User: A binder has to make contact with a protein surface more rewarding than contact with water, covering greasy patches without stranding polar groups. How does that play out for a 65-residue minibinder against a nucleoside phosphorylase domain-containing protein from Campylobacterota?

Target: MIVCAGRSETISYAVPIGVGLVEASMGLMKLCLREYVEKLVFVGSAGAYCYEIPLLSLCISARATQIESSFVSGGSYTPLDNYIESNVSQETFRVGDRCLRDVVVNSSNYITMDSGVCAAMCRAGIVVENMEFFALLRVAQDFNIPAYGVFCITNYCDTNAQKDFIANHAAAKQKLEDFIQQGGIL

Starting binder: MSRKERAFLRISRKALEVLEAGESLFSFEPDSRDDNRALLRLIGAMQSMDPPEAIEALRRILAAQ

This is the structural model for those sequences.
């Protein structure tokens, strides 16, 4: 089953589950309770913490964190274990003769624009953010469903984030739809 | 000792070093996929601890070697 956030971020071939951690968790839980799901694949946009990741490039992931900016800056804590891996084969990440860039995705309900947070996340090897992916992996974990995501980079997580997203989201949507249509997700 | 266990101990030693220096778990870069996984596990587990608690937990882990 291919899923996406929805609202203004719908992707052809994907079932919308909601935007952000709360809505996406509820939407995906309802789907997994209602029907048998053998595999979950999230498709959507992502922001990059690292400038070396090209805009409009495709990334793939089976690893997510849920880290708030305030934890990075030392201003908060949580009792939650906020790192999840899904057990999917490396062959899943093959497209033709090469693998897509395999990344760790952070999720929170806010888009990061703080350069200090971006530098810290990038240094720790957490290179992109998406508002839903941790919720996808967390629900998939409860159902013991193998899961991964394919992301198109719409923006860097800086003061231009909204401007870049607006400029790039249509092209990113098209790239994800083409990737699916060309058999990139089976 | 497995490769993943070696990575965990290596990253735990580095994490202790940076925390004792008053820095954070976000202050250094992992050198490999195994080191990155070890760091992410520590970040996940240590989110519930203040720096003194994290230092003590890491000291106990390393002393058990």
């Amino acid at each position: 089953m291919i899923v996406c956030a929805g609202r203004s971020e719908t992707i052809s071939y994907a079932v919308p589950i909601g935007v952000g951690l709360v809505e996406a968790s509820m939407g995906l839980m309802k789907l997994c309770l209602r029907e048998y799901v053998e595999k979950l694949v999230f498709v959507g946009s992502a922001g990059a913490y690292c400038y070396e990741i090209p805009l409009l490039s495709l990334c793939i992931s089976a690893r997510a964190t849920q880290i708030e900016s305030s934890f990075v800056s030392g201003g908060s804590y949580t009792p939650l274990d906020n790192y999840i891996e899904s057990n999917v084969s490396q062959e899943t990440f093959r497209v033709g003769d090469r693998c897509l860039r395999d990344v760790v995705v952070n999720s929170s309900n806010y888009i990061t624009m703080d350069s200090g947070v971006c530098a810290a996340m990038c240094r720790a090897g957490i290179v992109v953010e998406n508002m839903e992916f941790f919720a996808l992996l967390r629900v998939a974990q409860d159902f013991n469903i193998p899961a991964y995501g394919v992301f198109c980079i719409t923006n860097y997580c800086d003061t231009n984030a909204q401007k870049d997203f607006i400029a790039n989201h249509a092209a990113a949507k098209q790239k994800l739809e083409d990737f699916i249509q060309q058999g990139g997700i089976l | 000792m497995s490769r993943k266990e070696r990575a965990f101990l290596r990253i735990s030693r580095k994490a202790l070093e940076v925390l004792e220096a008053g820095e954070s778990l976000f202050s250094f870069e992992p050198d490999s996929r195994d080191d990155n996984r070890a760091l992410l596990r520590l970040i996940g587990a240590m989110q519930s601890m203040d720096p003194p608690e994290a230092i003590e937990a890491l000291r106990r882990i390393l002393a058990a070697q």

Reply: The site mixes hydrophobic side chains, charges and exposed backbone, each needing a different partner. Every structure and binding outcome here is a computational judgment of a modelled interface, with nothing measured. The starting binder, our current lead, has no reliable predicted placement on the target.

User: Which way does binding move with F26->M?

Reply: Downward, in the prediction. This binder loop position trades an aromatic ring for a flexible chain. Neither version docks convincingly, so contacts cannot explain the decline.

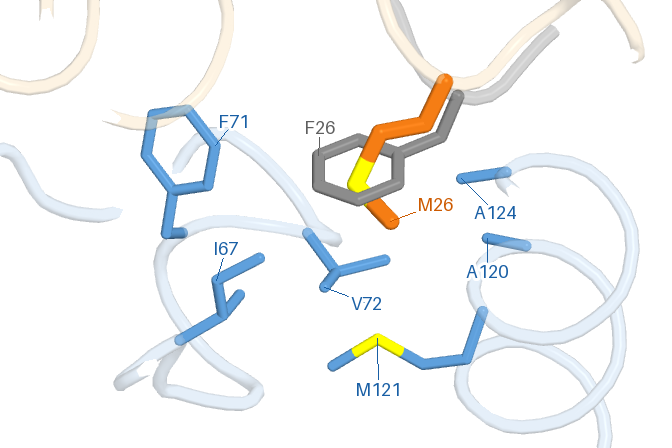
F26->M, with the old side chain gray, the new one orange, and target residues including F71, V72 and A124 blue. Dashes in these pictures mark polar contacts in a single prediction; the text follows the consensus of the predictions, so the two can differ.

User: With F26->I/Q47->F, does the binder hold on any differently?

Reply: Yes, it is predicted to lose hold. One loop position loses a ring and another gains one. The placement is uncertain, and neither substitution can be blamed alone.

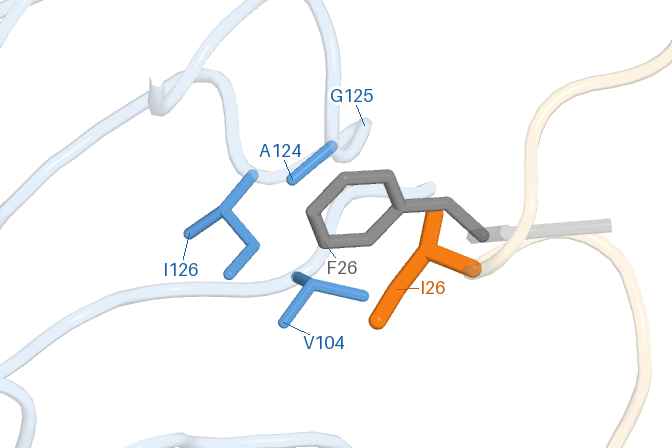
F26->I near target V104, A124 and I126, with the old binder laid onto the new pose.

User: Does G44->T give the target a stronger partner than the current lead?

Reply: No, a roughly equivalent one, as modelled. Threonine adds a branched polar side chain to the binder's second helix, but the pose stays unresolved.

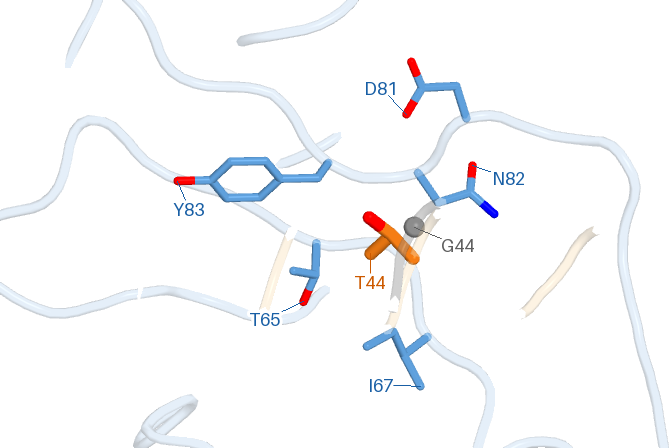
G44->T beside target D81, N82 and Y83.

User: Could R37->E cost the binder some grip?

Reply: No, the predicted grip stays about as before. This reverses a charge on the second helix, with no dependable contacts to interpret.

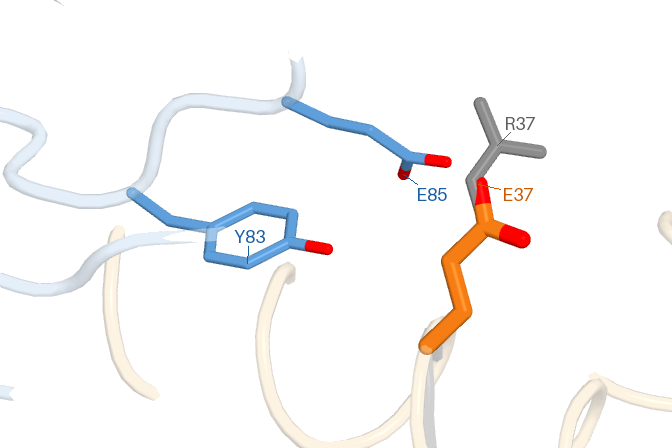
R37->E beside target Y83 and E85.

User: Could I43->S weaken the interaction?

Reply: Yes, it is expected to. Serine removes hydrophobic bulk from the second helix, which might cost packing, though neither pose is trustworthy.

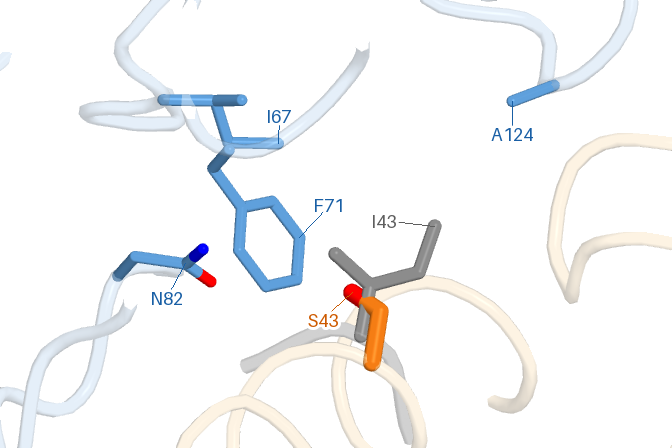
I43->S near target I67, F71 and N82.

User: Is binding diminished with S48->R?

Reply: No, predicted binding is essentially undiminished. A long cationic side chain in this loop leaves the docking just as unsettled.

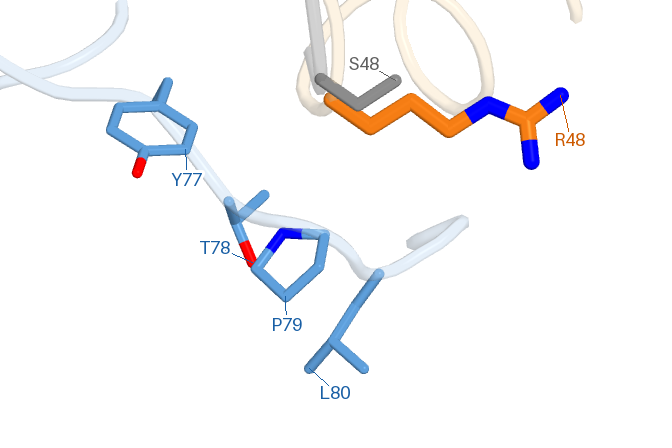
S48->R near target Y77, T78, P79 and L80.

User: In which direction does S27->Q take binding?

Reply: Downward: computed binding deteriorates. The loop gains a longer polar side chain, but without a credible pose the cause is unclear.

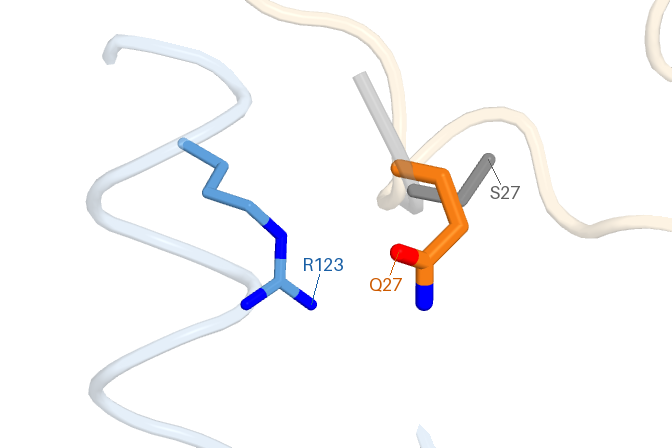
S27->Q beside target R123.

User: Does swapping in N36->T change the binder's hold?

Reply: Not really; the modelled hold is much the same. An amide on the second helix gives way to a hydroxyl and a methyl, with placement still uncertain. The starting binder remains the current lead.

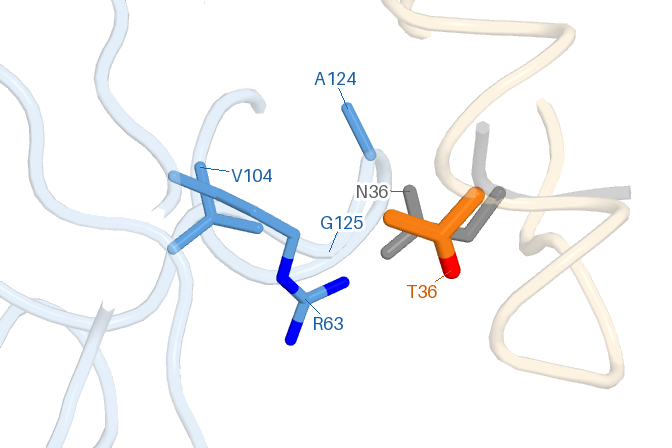
N36->T near target R63, V104, A124 and G125.

User: Does P30->A/G44->N make a stronger partner?

Reply: Yes, a stronger predicted partner, and it becomes the current lead. A defined pose appears. Binder N44, on the second helix, hydrogen-bonds to target D81 and the backbone of N82, and rests against N82 and Y83. In the binder's loop, A30 only grazes target R123.

The amide may anchor the helix, or removing proline may free the loop backbone. This step cannot separate those effects.

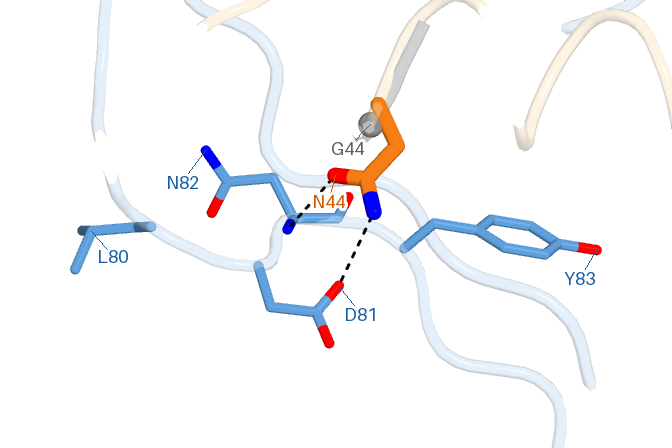
G44->N beside target D81, N82 and Y83.

User: Could F26->M/E29->N cost some grip?

Reply: Yes, the predicted grip loosens, and the pose becomes unreliable. In the current lead, F26 nestles among target F71, V72, A120 and A124, while binder E29 lies against target R123. Methionine may fill that hydrophobic patch less well than a ring, consistent with its earlier result, but E29->N may contribute too.

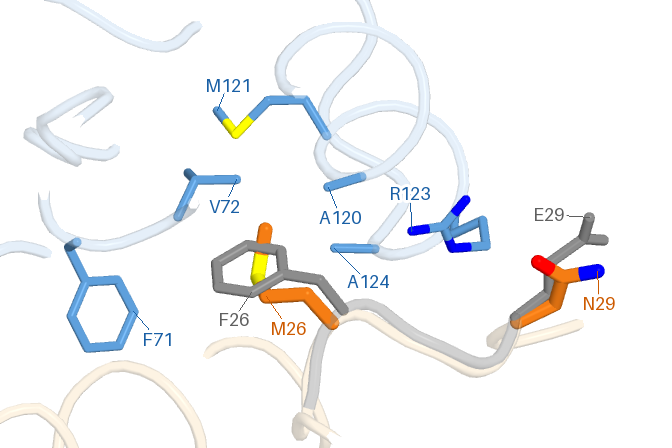
F26->M/E29->N near target F71, V72, R123 and A124.

User: Might F28->K weaken the interaction?

Reply: Yes, the predicted weakening is large. Binder F28 only brushes target R123 and A124, yet with lysine the defined pose disappears. Those contacts hardly explain it; perhaps the loop needs a hydrophobic residue for its shape, or target R123 repels the added charge.

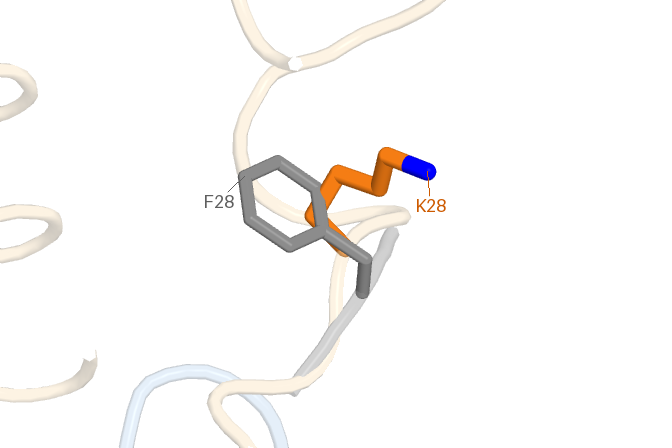
F28->K, with no target residue close enough to draw.

User: Is binding diminished in the N36->H/N44->H variant?

Reply: Yes, diminished in the prediction. Binder N36 hydrogen-bonds to the backbone of target A124, and binder N44 to target D81 and N82, whereas the variant has no clear placement. The rings may fit these polar contacts poorly, though either substitution could be responsible.

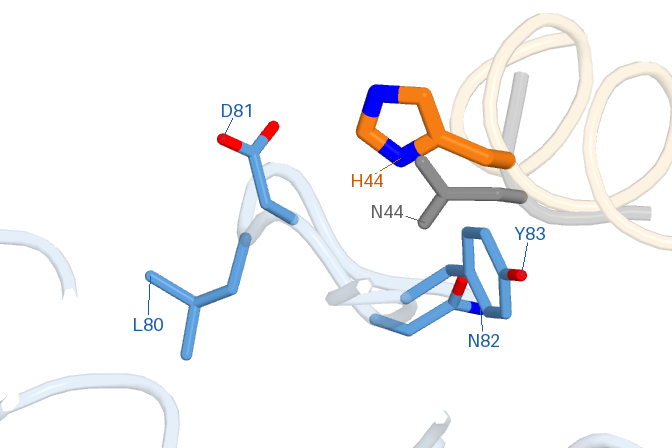
N44->H beside target D81, N82 and Y83.

User: Which way does binding go with N36->T on the current lead?

Reply: Sharply upward, as computed, and the substitution is kept. Binder T36 retains the hydrogen bond to the target's A124 backbone and adds packing against G125. Binder A30 now forms a backbone hydrogen bond with target R123 and sits against A124, while binder F26 reaches target I67. Hydrogen bonds from binder N44 to target D81 and from binder Q47 to target T78 drop out.

The same substitution makes little difference in the starting binder, so its benefit probably depends on the pose that comes with P30->A/G44->N.

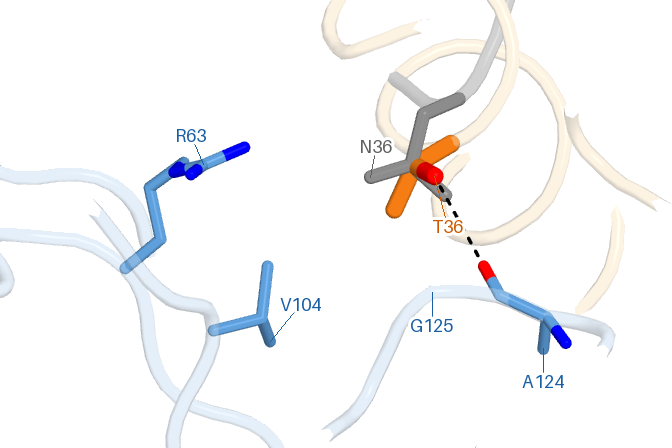
N36->T near target R63, V104, A124 and G125.

User: With Q47->S, does the binder hold on differently?

Reply: Yes, it is predicted to hold on far better, making this the current lead. Binder Q47 lies against target F71 and T78 and hydrogen-bonds to N82 and the L80 backbone. Serine keeps the F71 and N82 contacts, gives up the L80 bond, and bonds to the target's T78 backbone through both its hydroxyl and its own backbone. Binder S48 gains a backbone bond there too. The shorter side chain plausibly lets the two loops draw together.

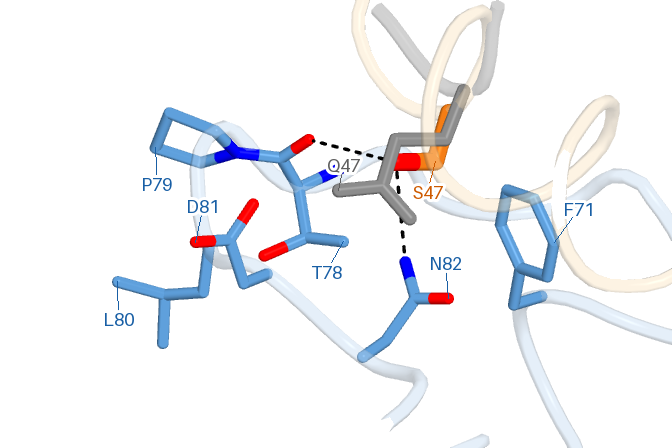
Q47->S among target F71, T78, L80 and N82.

User: Does S27->A give the target a stronger partner?

Reply: No, an equivalent one by prediction, so it is not kept. Either loop residue merely skims target R123, suggesting the hydroxyl contributes little.

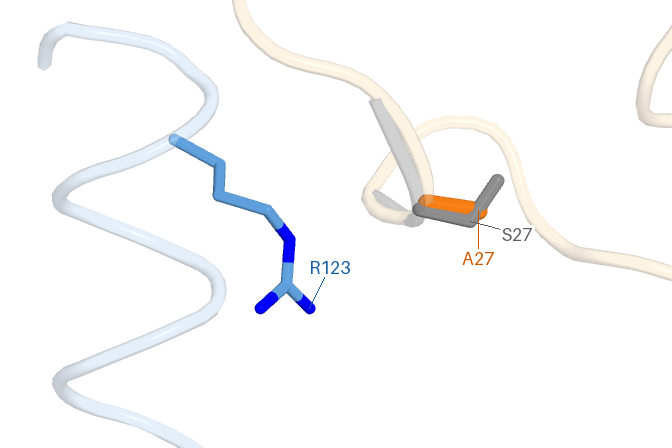
S27->A beside target R123.

User: Could F28->I/M46->Q cost the binder any grip?

Reply: No, the modelled grip stays about the same, and the current lead stands. Binder position 28 remains at the fringe of the interface, and helix position 46 has no consistent target contact either way. Binder N44 gains a hydrogen bond to target N82, while binder F26 loses contact with target A124. Isoleucine may preserve a hydrophobic role at 28 that lysine cannot.

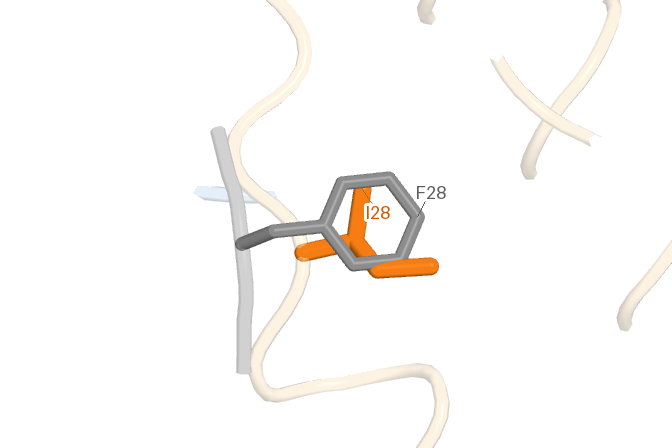
F28->I, with no target residue near enough to show.

User: Could T36->D weaken the interaction?

Reply: Yes, it is expected to weaken it greatly. Threonine's hydrogen bond to target A124 and packing on G125 dwindle to glancing contact. Binder E29, A30 and R33 also lose their packing on target R123, A124 and R63, respectively. A new salt bridge from binder R41 to target E85 does not compensate.

Asparagine and threonine can both donate a hydrogen bond to a backbone carbonyl. Charged aspartate cannot, which may explain the loss.

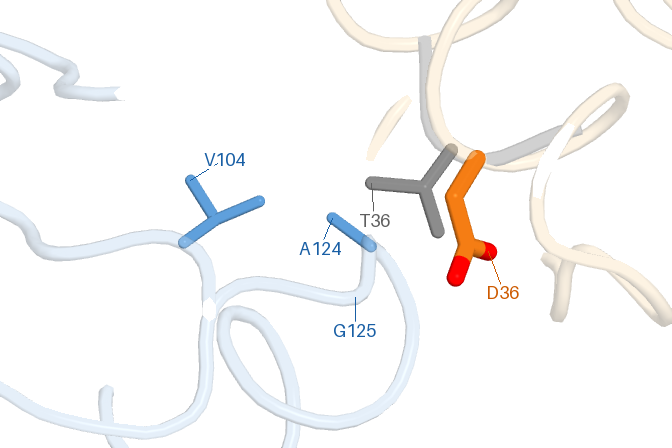
T36->D near target V104, A124 and G125.

User: Which design comes out best, and what does this target want from a binder?

Reply: The best carries P30->A/N36->T/G44->N/Q47->S, with a confidently modelled interface and far better predicted binding than the start.

Final binder: MSRKERAFLRISRKALEVLEAGESLFSFEADSRDDTRALLRLINAMSSMDPPEAIEALRRILAAQ

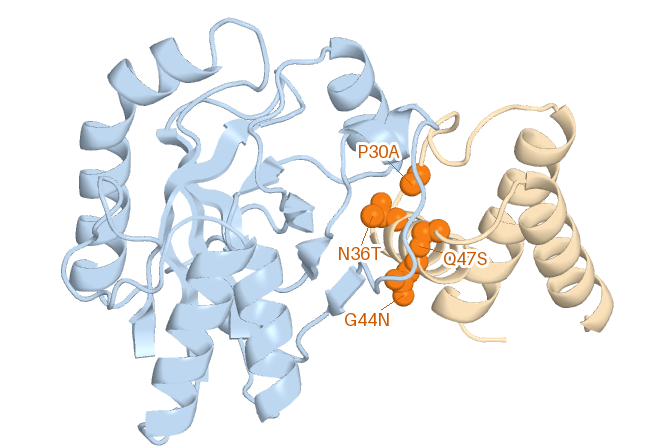
The final complex, with the target pale blue, the binder pale orange, and side chains that differ from the start as orange spheres.

The predictions favor compact polar side chains that hydrogen-bond to the target's backbone: threonine at binder position 36 for target A124, and serine at 47 for target T78. They also favor asparagine at 44 for target N82 and alanine at 30 beside target R123, though those are supported only as a pair.

For hydrophobic cover, they favor phenylalanine at binder position 26 and isoleucine at 43, both against target F71. Binder L39 covers target A124, and binder L40 meets target T65, Y83, V104 and I126, but neither leucine is varied. Binder R33 and R37 form salt bridges with target D102 and E85, respectively, whose value in this pose is untested.

The predictions argue against aspartate at binder position 36, lysine at 28, serine at 43, glutamine at 27 or 47, histidines at 36 and 44 together, and giving up the ring at 26.